# Side-chain recognition between a minibinder and S-adenosylmethionine decarboxylase

The target was bacterial S-adenosylmethionine decarboxylase proenzyme.

Target sequence: MASPIFIPKRTALGQHVLLELSQCPPGLLSDTGRLEEAMQEAAERMGATIVSSHFHKFSPYGASGVVIIQESHLTLHTWPEHGYAAVDIFTCGDIDLGTGANFLAKALQAGQWEWAAHDRGPS

Starting binder sequence: SGKSPFAAFIDALFNPDDYTVKERIKILEEYIAAMRLFKEEFLEFLRKEGLSAAEVKMVEESYDDRIASLEAMLEEEKAKQ

The two are predicted to dock like this:
């Protein structure tokens, strides 16, 4: 059982979280409606305000999408054939990135994950 | 093997000790190259969706940040040689 994701507080204007999710069910990773709902829910749980979202199925790459928020955006790309999802969360606002990352790992039913967090912009 | 660059990257990320430094370098190089191509495809999709130039630029810069992070990992591996 993997440990919860704890994102350190940023020291710059913004922060970028890279989240690598693996061992995800292929059927879930190819269901663009379900993926869009999960990404919107992650944004809401982080305390972000959603502006719009744009998701598309890219054969053979699975699904790709963006959720635009007032604080910046989230992106998702999936490779169902590899059980792999790459998630990026970007913010210039004061939102709870760890809550969003942990929600997505569970919602996409990942068996393993890795993450990194980097400050963005002037610090 | 003939693994896709995404499958190879994920396996090496979670099982680094199964790979030599030279193998991890090659995996990172191929994954970065694949991500650069994927970046261009996705940005074009966003333009067709009607996102503003500022919104597309923001996403583009975010992709560049992800690639820079991967390039830093690659340089770290090269330093072990």
């Amino acid at each position: 059982m993997a440990s919860p994701i704890f994102i350190p507080k940023r020291t710059a204007l913004g922060q970028h979280v890279l989240l690598e999710l693996s061992q995800c069910p292929p059927g879930l990773l190819s269901d663009t409606g379900r993926l869009e709902e999960a990404m919107q829910e992650a944004a809401e749980r982080m305390g972000a305000t959603i502006v719009s979202s744009h998701f598309h199925k890219f054969s053979p790459y699975g699904a790709s999408g963006v959720v635009i928020i007032q604080e910046s955006h989230l992106t998702l790309h999936t490779w169902p054939e590899h059980g792999y999802a790459a998630v990026d969360i970007f913010t210039c606002g004061d939102i709870d990135l760890g809550t969003g990352a942990n929600f997505l790992a569970k919602a996409l039913q990942a068996g393993q994950w890795e993450w990194a967090a980097h400050d963005r912009g002037p610090s | 093997s003939g693994k896709s660059p995404f499958a190879a990257f994920i396996d090496a990320l979670f099982n680094p000790d199964d790979y030599t430094v030279k193998e991890r370098i090659k995996i990172l190089e191929e994954y970065i190259a694949a991500m650069r191509l994927f970046k261009e495809e996705f940005l074009e999709f966003l333009r067709k969706e009607g996102l503003s130039a500022a919104e597309v630029k923001m996403v583009e810069e975010s992709y560049d940040d992800r690639i820079a992070s991967l390039e830093a990992m690659l340089e770290e591996e090269k330093a072990k040689q």

Nothing was measured in a laboratory; all structures and effects on binding were computed predictions.

## The loop and the start of helix 3

The first mutant combined F9I and L51M. Binder F9, in helix 1, had only grazed target E20 and Y84, while the loop residue L51 rested on target H54. The pair was predicted to be harmless but offered no gain, so the starting design remained the baseline. I9 had no lasting partner, and the longer, flexible M51 reached target I68 as well as H54. Small losses and gains may have cancelled.

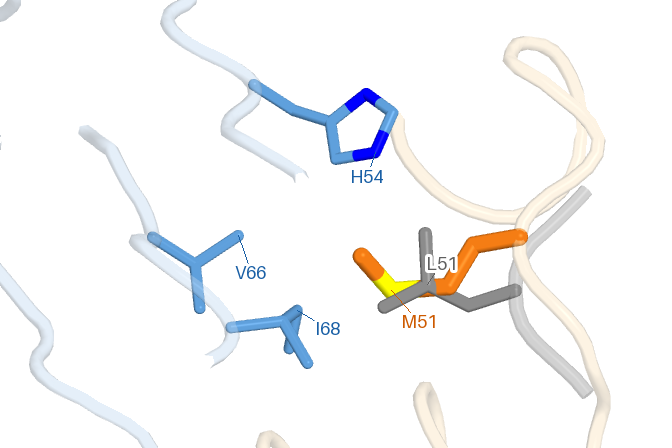
L51M beside target H54, V66 and I68, with the old side chain gray, the new one orange and target residues blue. Dashes in these pictures mark polar contacts in a single prediction; the text follows the consensus of the predictions, so the two can differ.

E55L and M58I altered helix 3, where E55 brushed target I68 and M58 lay against target I68, S72 and H73. Predicted affinity was lower. L55 settled onto I68, but I58 retained only H73. A shorter, branched side chain probably could not span methionine's patch, although neither swap was tested alone.

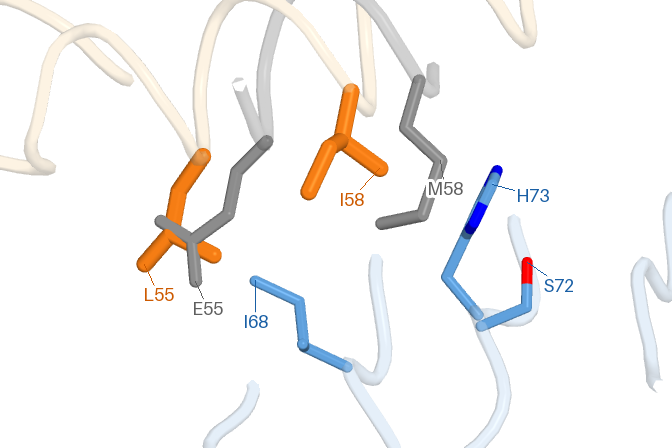
M58I and E55L with target I68, S72 and H73.

## Around the target's acidic patch

F14L and R66N came next. Binder F14, in helix 1, covered target S22, Q112, W113 and E114. R66, in helix 3, leaned on target L18, formed salt bridges with E20 and D88, and hydrogen-bonded to the V87 backbone. The combination was predicted to be harmful. The mutant could not be placed reliably on the target, so its contacts were unknown; lost charge pairing was one plausible cause.

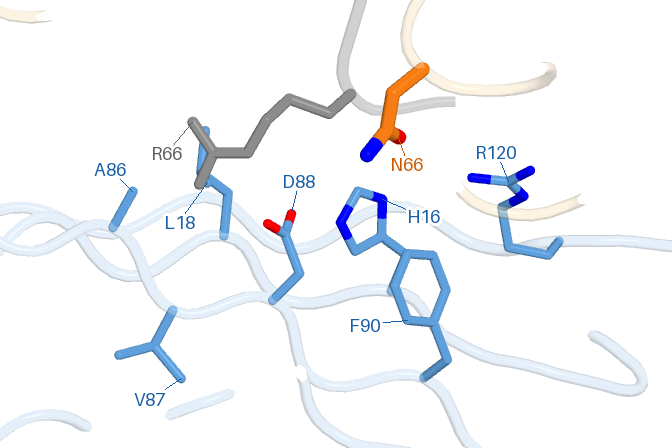
R66N near target L18, A86, V87 and D88.

L70R replaced a helix 3 leucine that had no persistent contact with the target. Predicted affinity was higher, and this mutant became the baseline. R70 formed a salt bridge with target E20, while binder F42 slipped off target V66. Sitting one helical turn from R66, the new arginine likely helped by presenting more positive charge to the same acidic patch.

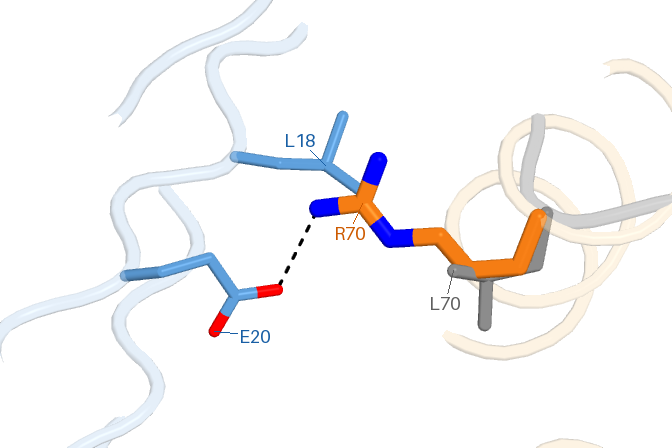
L70R with target L18 and E20.

F14V shrank the binder side chain that lay across target S22, Q112, W113 and E114. This swap was predicted to be harmful. V14 touched only Q112, suggesting that valine gave up the ring's broad coverage without offering any polar interaction in exchange.

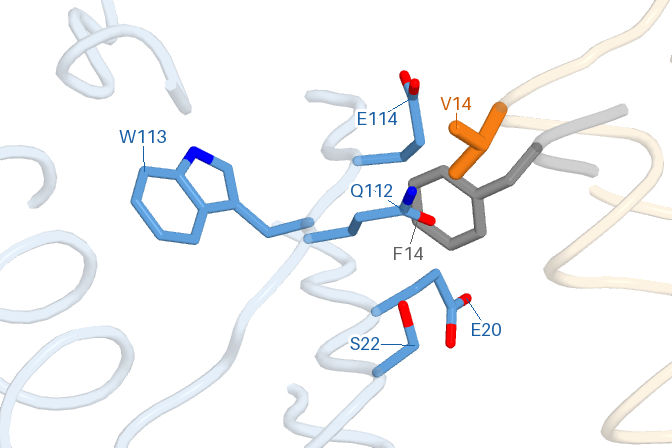
F14V beside target S22, Q112, W113 and E114.

R66F put an aromatic ring in place of the binder arginine paired with target E20 and D88. Predicted affinity was much lower. F66 fitted against target L18, A86 and D88, but the salt bridges and backbone hydrogen bond were gone. Filling the space was apparently not enough, perhaps because a nonpolar ring shields a carboxylate from water without compensating its charge.

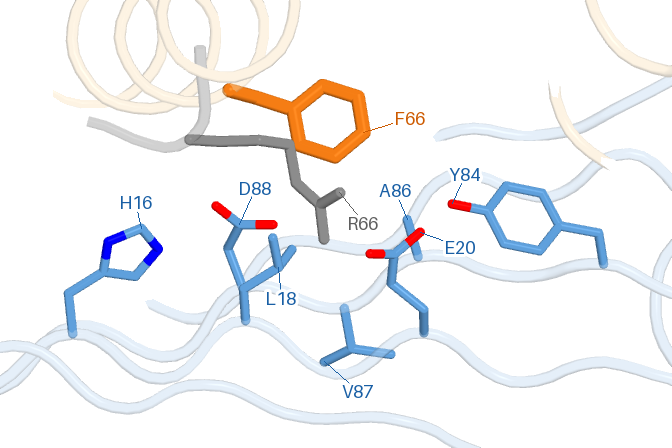
R66F among target L18, E20, A86 and D88.

## The aromatic surface

I10P and F38V were made together. In helix 1, I10 touched target Y84; in helix 2, F38 touched target F58 and H77. The pair was predicted to be helpful and joined L70R in the baseline. P10 kept Y84, V38 kept only H77, and binder S4, Y31 and F42 gained packing against target H82, Y84 and V66, respectively. The smaller side chains may have let their neighbors settle, and proline is often tolerated near a helix's start. Still, the contacts did not clearly explain the gain, and neither swap could be credited alone.

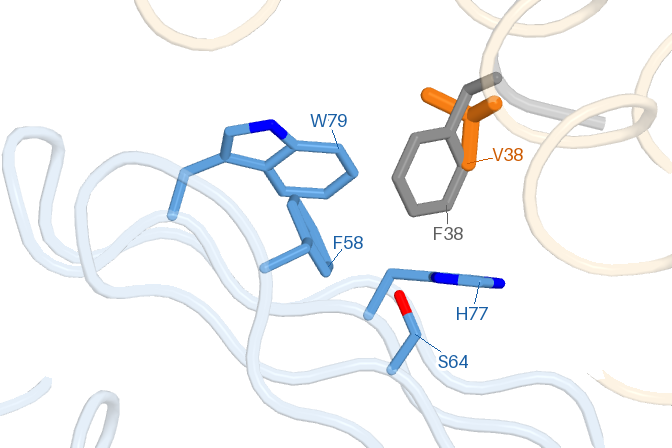
F38V with target F58, S64, H77 and W79.

## The middle of helix 3 and its partners

The next mutant carried K22A and D65E. K22, in helix 2, had no regular target partner, whereas D65, in helix 3, lay against target F90 and formed a salt bridge with target R120. Predicted affinity was lower than for the new baseline. E65 kept F90 and hydrogen-bonded to target H16, but left R120. Losing touch with that arginine may have mattered, though an indirect effect of K22A could not be excluded.

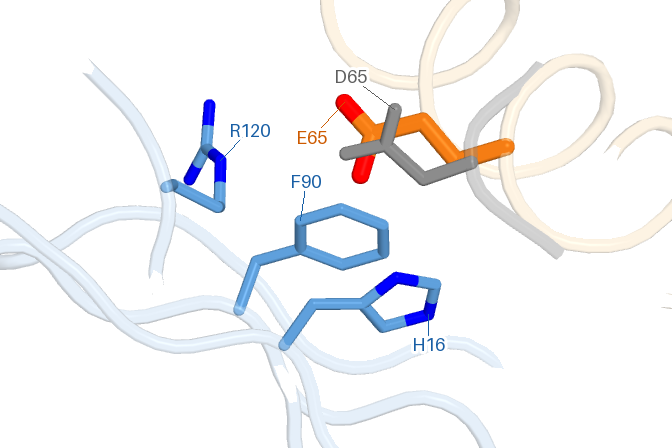
D65E beside target H16, F90 and R120.

F45E was then paired with R66F. Binder F45, in helix 2, spread over target H54, F55 and H56, while R66 engaged the target's acidic patch. Together the swaps were predicted to be very harmful. E45 held only H56, and F66 met target H77, A86 and D88 without any salt bridge. Since R66F had been costly on its own, it probably explained much of the drop, leaving the share of F45E uncertain.

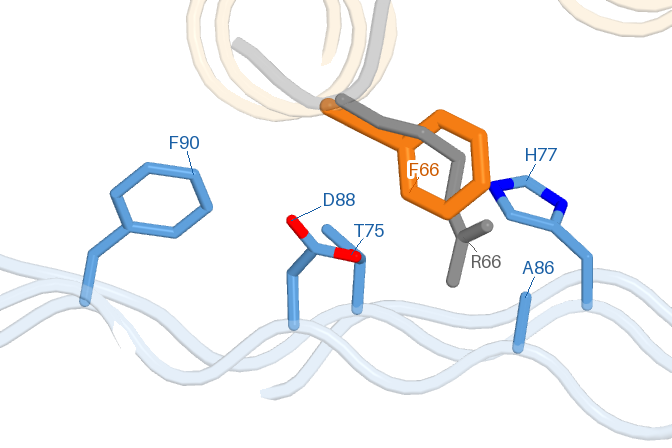
R66F near target H77, A86 and D88, with the old binder laid onto the new pose.

D65E returned alongside Y63M. Binder Y63 both rested on and hydrogen-bonded to target H77, and D65 contacted target F90 and R120. Predicted affinity was about the same, and the baseline stood. M63 stayed against H77 without the hydrogen bond, suggesting that the tyrosine hydroxyl was dispensable here. E65 again bonded to target H16 but this time kept the R120 salt bridge, which may be why this pairing was tolerated.

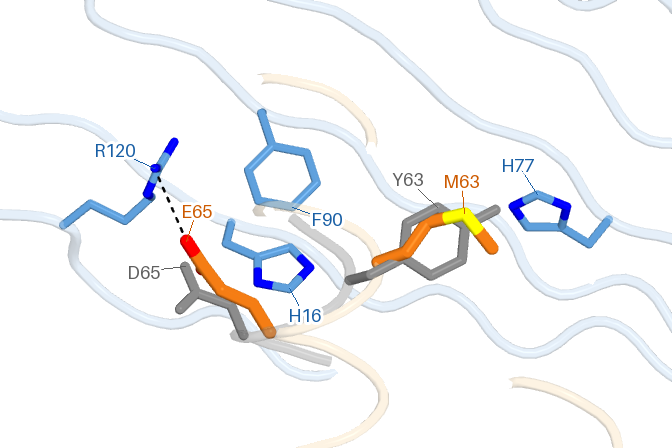
D65E and Y63M with target H16, H77, F90 and R120.

D65F and S69L made helix 3 more hydrophobic, replacing the aspartate paired with target R120 and a serine that touched target L18. The swaps were predicted to be harmless, though they were not carried forward. F65 lay against target H16, H118 and R120, and L69 against target L18 and H118. Broader packing may have made up for the missing salt bridge, a trade that had not worked at neighboring position 66.

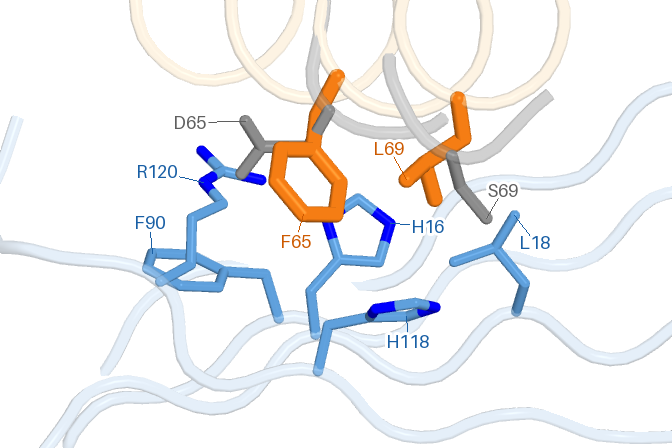
D65F and S69L among target H16, L18, H118 and R120.

## The flanks and the charged center

L51V shortened the binder loop residue that now touched both H54 and I68 of the target. Predicted affinity hardly moved, and the baseline kept leucine. V51 retained only H54, which binder L46 also came to touch. Together with the earlier methionine, this suggested a position that accepted hydrophobic side chains of several sizes.

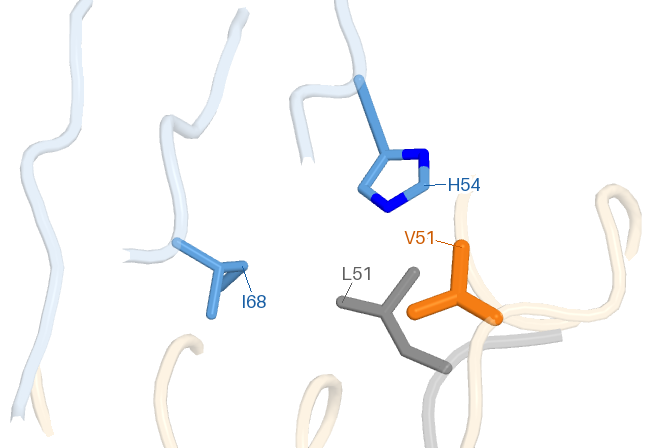
L51V beside target H54 and I68.

R66A cut back to a methyl group the binder side chain that contacted target L18, E20, A86, V87 and D88. The result was a far lower predicted affinity. A66 merely skimmed target H16, L18 and D88. Binder R70 picked up L18 and a salt bridge to D88, yet did not rescue the mutant. The site therefore seemed to need an arginine in a particular place, beyond simply having positive charge nearby.

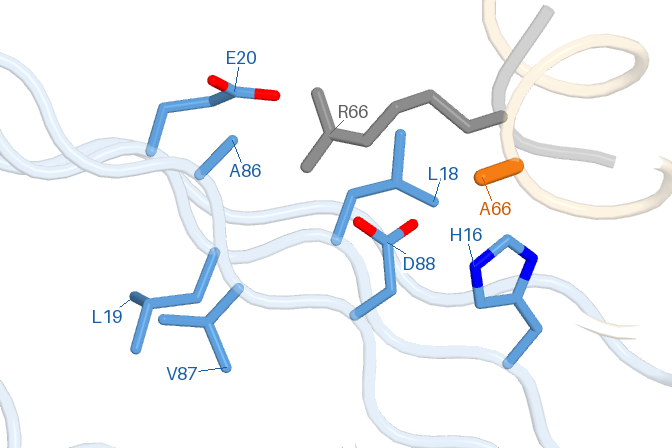
R66A near target H16, L18, E20 and D88.

F14N and F42M removed two binder rings. F14 covered target S22, Q112, W113 and E114, and F42, in helix 2, lay over target S64, G65, V66 and H77. This mutant was predicted to be harmless, leaving the baseline unchanged. N14 touched Q112 and hydrogen-bonded to S22, while M42 kept all of the ring's partners and added target F58. Asparagine may have supplied the polar compensation that valine lacked, or methionine may have offset a loss at position 14.

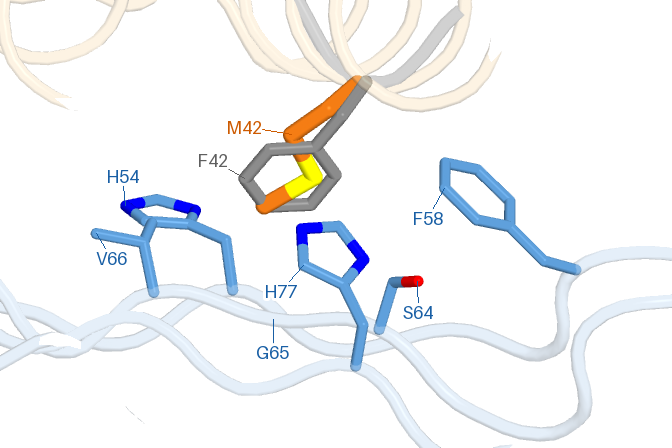
F42M with target F58, S64, G65, V66 and H77.

L46Y enlarged a helix 2 residue that sat against target V66. The swap was predicted to be harmful. Y46 hydrogen-bonded to target S64 and the G65 backbone, but binder F42 lost target V66, and binder F45 lost target H54 and F55. The bulky tyrosine probably displaced its neighbors, costing more in packing than its hydrogen bonds returned.

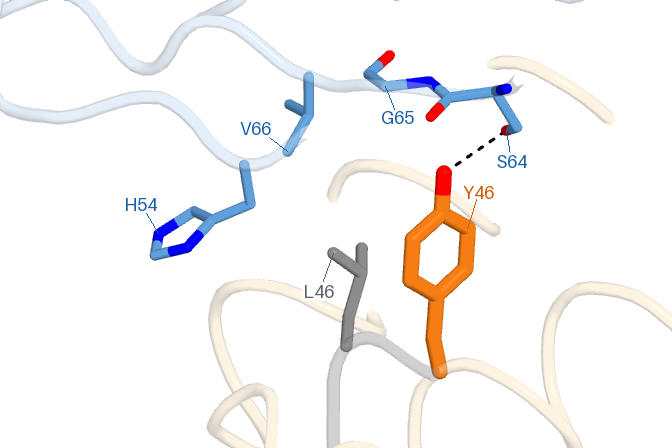
L46Y beside target H54, S64, G65 and V66.

R66N, now on its own, substituted a short, neutral amide for the binder arginine that bridged target E20 and D88 and reached the V87 backbone. Predicted affinity was sharply lower. N66 made only glancing contact with D88. Polarity alone appeared to be no substitute for arginine's length and charge.

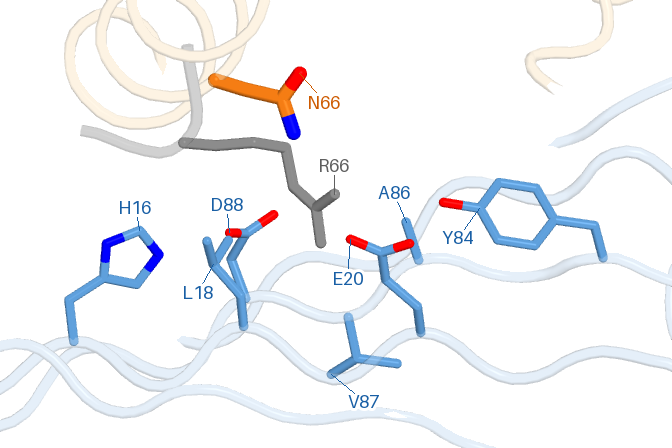
R66N among target L18, E20, V87 and D88.

## The whole interface

The best design carried I10P, F38V and L70R. Its predicted affinity was far higher than that of the starting binder, and its interface was modelled with confidence.

Final binder sequence: SGKSPFAAFPDALFNPDDYTVKERIKILEEYIAAMRLVKEEFLEFLRKEGLSAAEVKMVEESYDDRIASREAMLEEEKAKQ

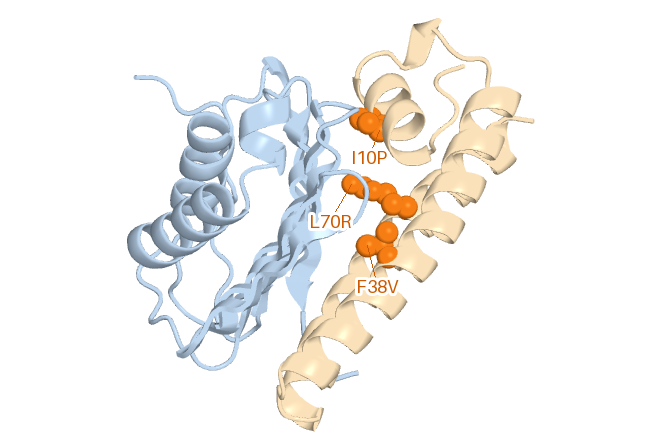
The final complex, with the target pale blue, the binder pale orange and the side chains from I10P, F38V and L70R as orange spheres.

Above all, the predictions favored arginine at binder position 66, reaching target E20, D88 and the V87 backbone, supported by a second arginine at 70 facing E20. Aromatic, small and neutral polar replacements at 66 all brought large predicted losses.

Around that center, they favored well-fitted hydrophobic packing on the target's strands: phenylalanine at 14, phenylalanine or possibly methionine at 42, and leucine at 46. The best design also retained binder F45 and M58, though these were tested only in double swaps. Proline at 10 and valine at 38 were favored as a pair. Binder positions 51, 63, 65 and 69 were more permissive in the combinations tried, with every tolerated residue at 65 staying in touch with target R120.

Besides any loss of R66, the predictions argued against valine at 14, against tyrosine at 46, where new hydrogen bonds came at the expense of neighboring packing, and, less certainly, against a shorter, branched side chain at 58.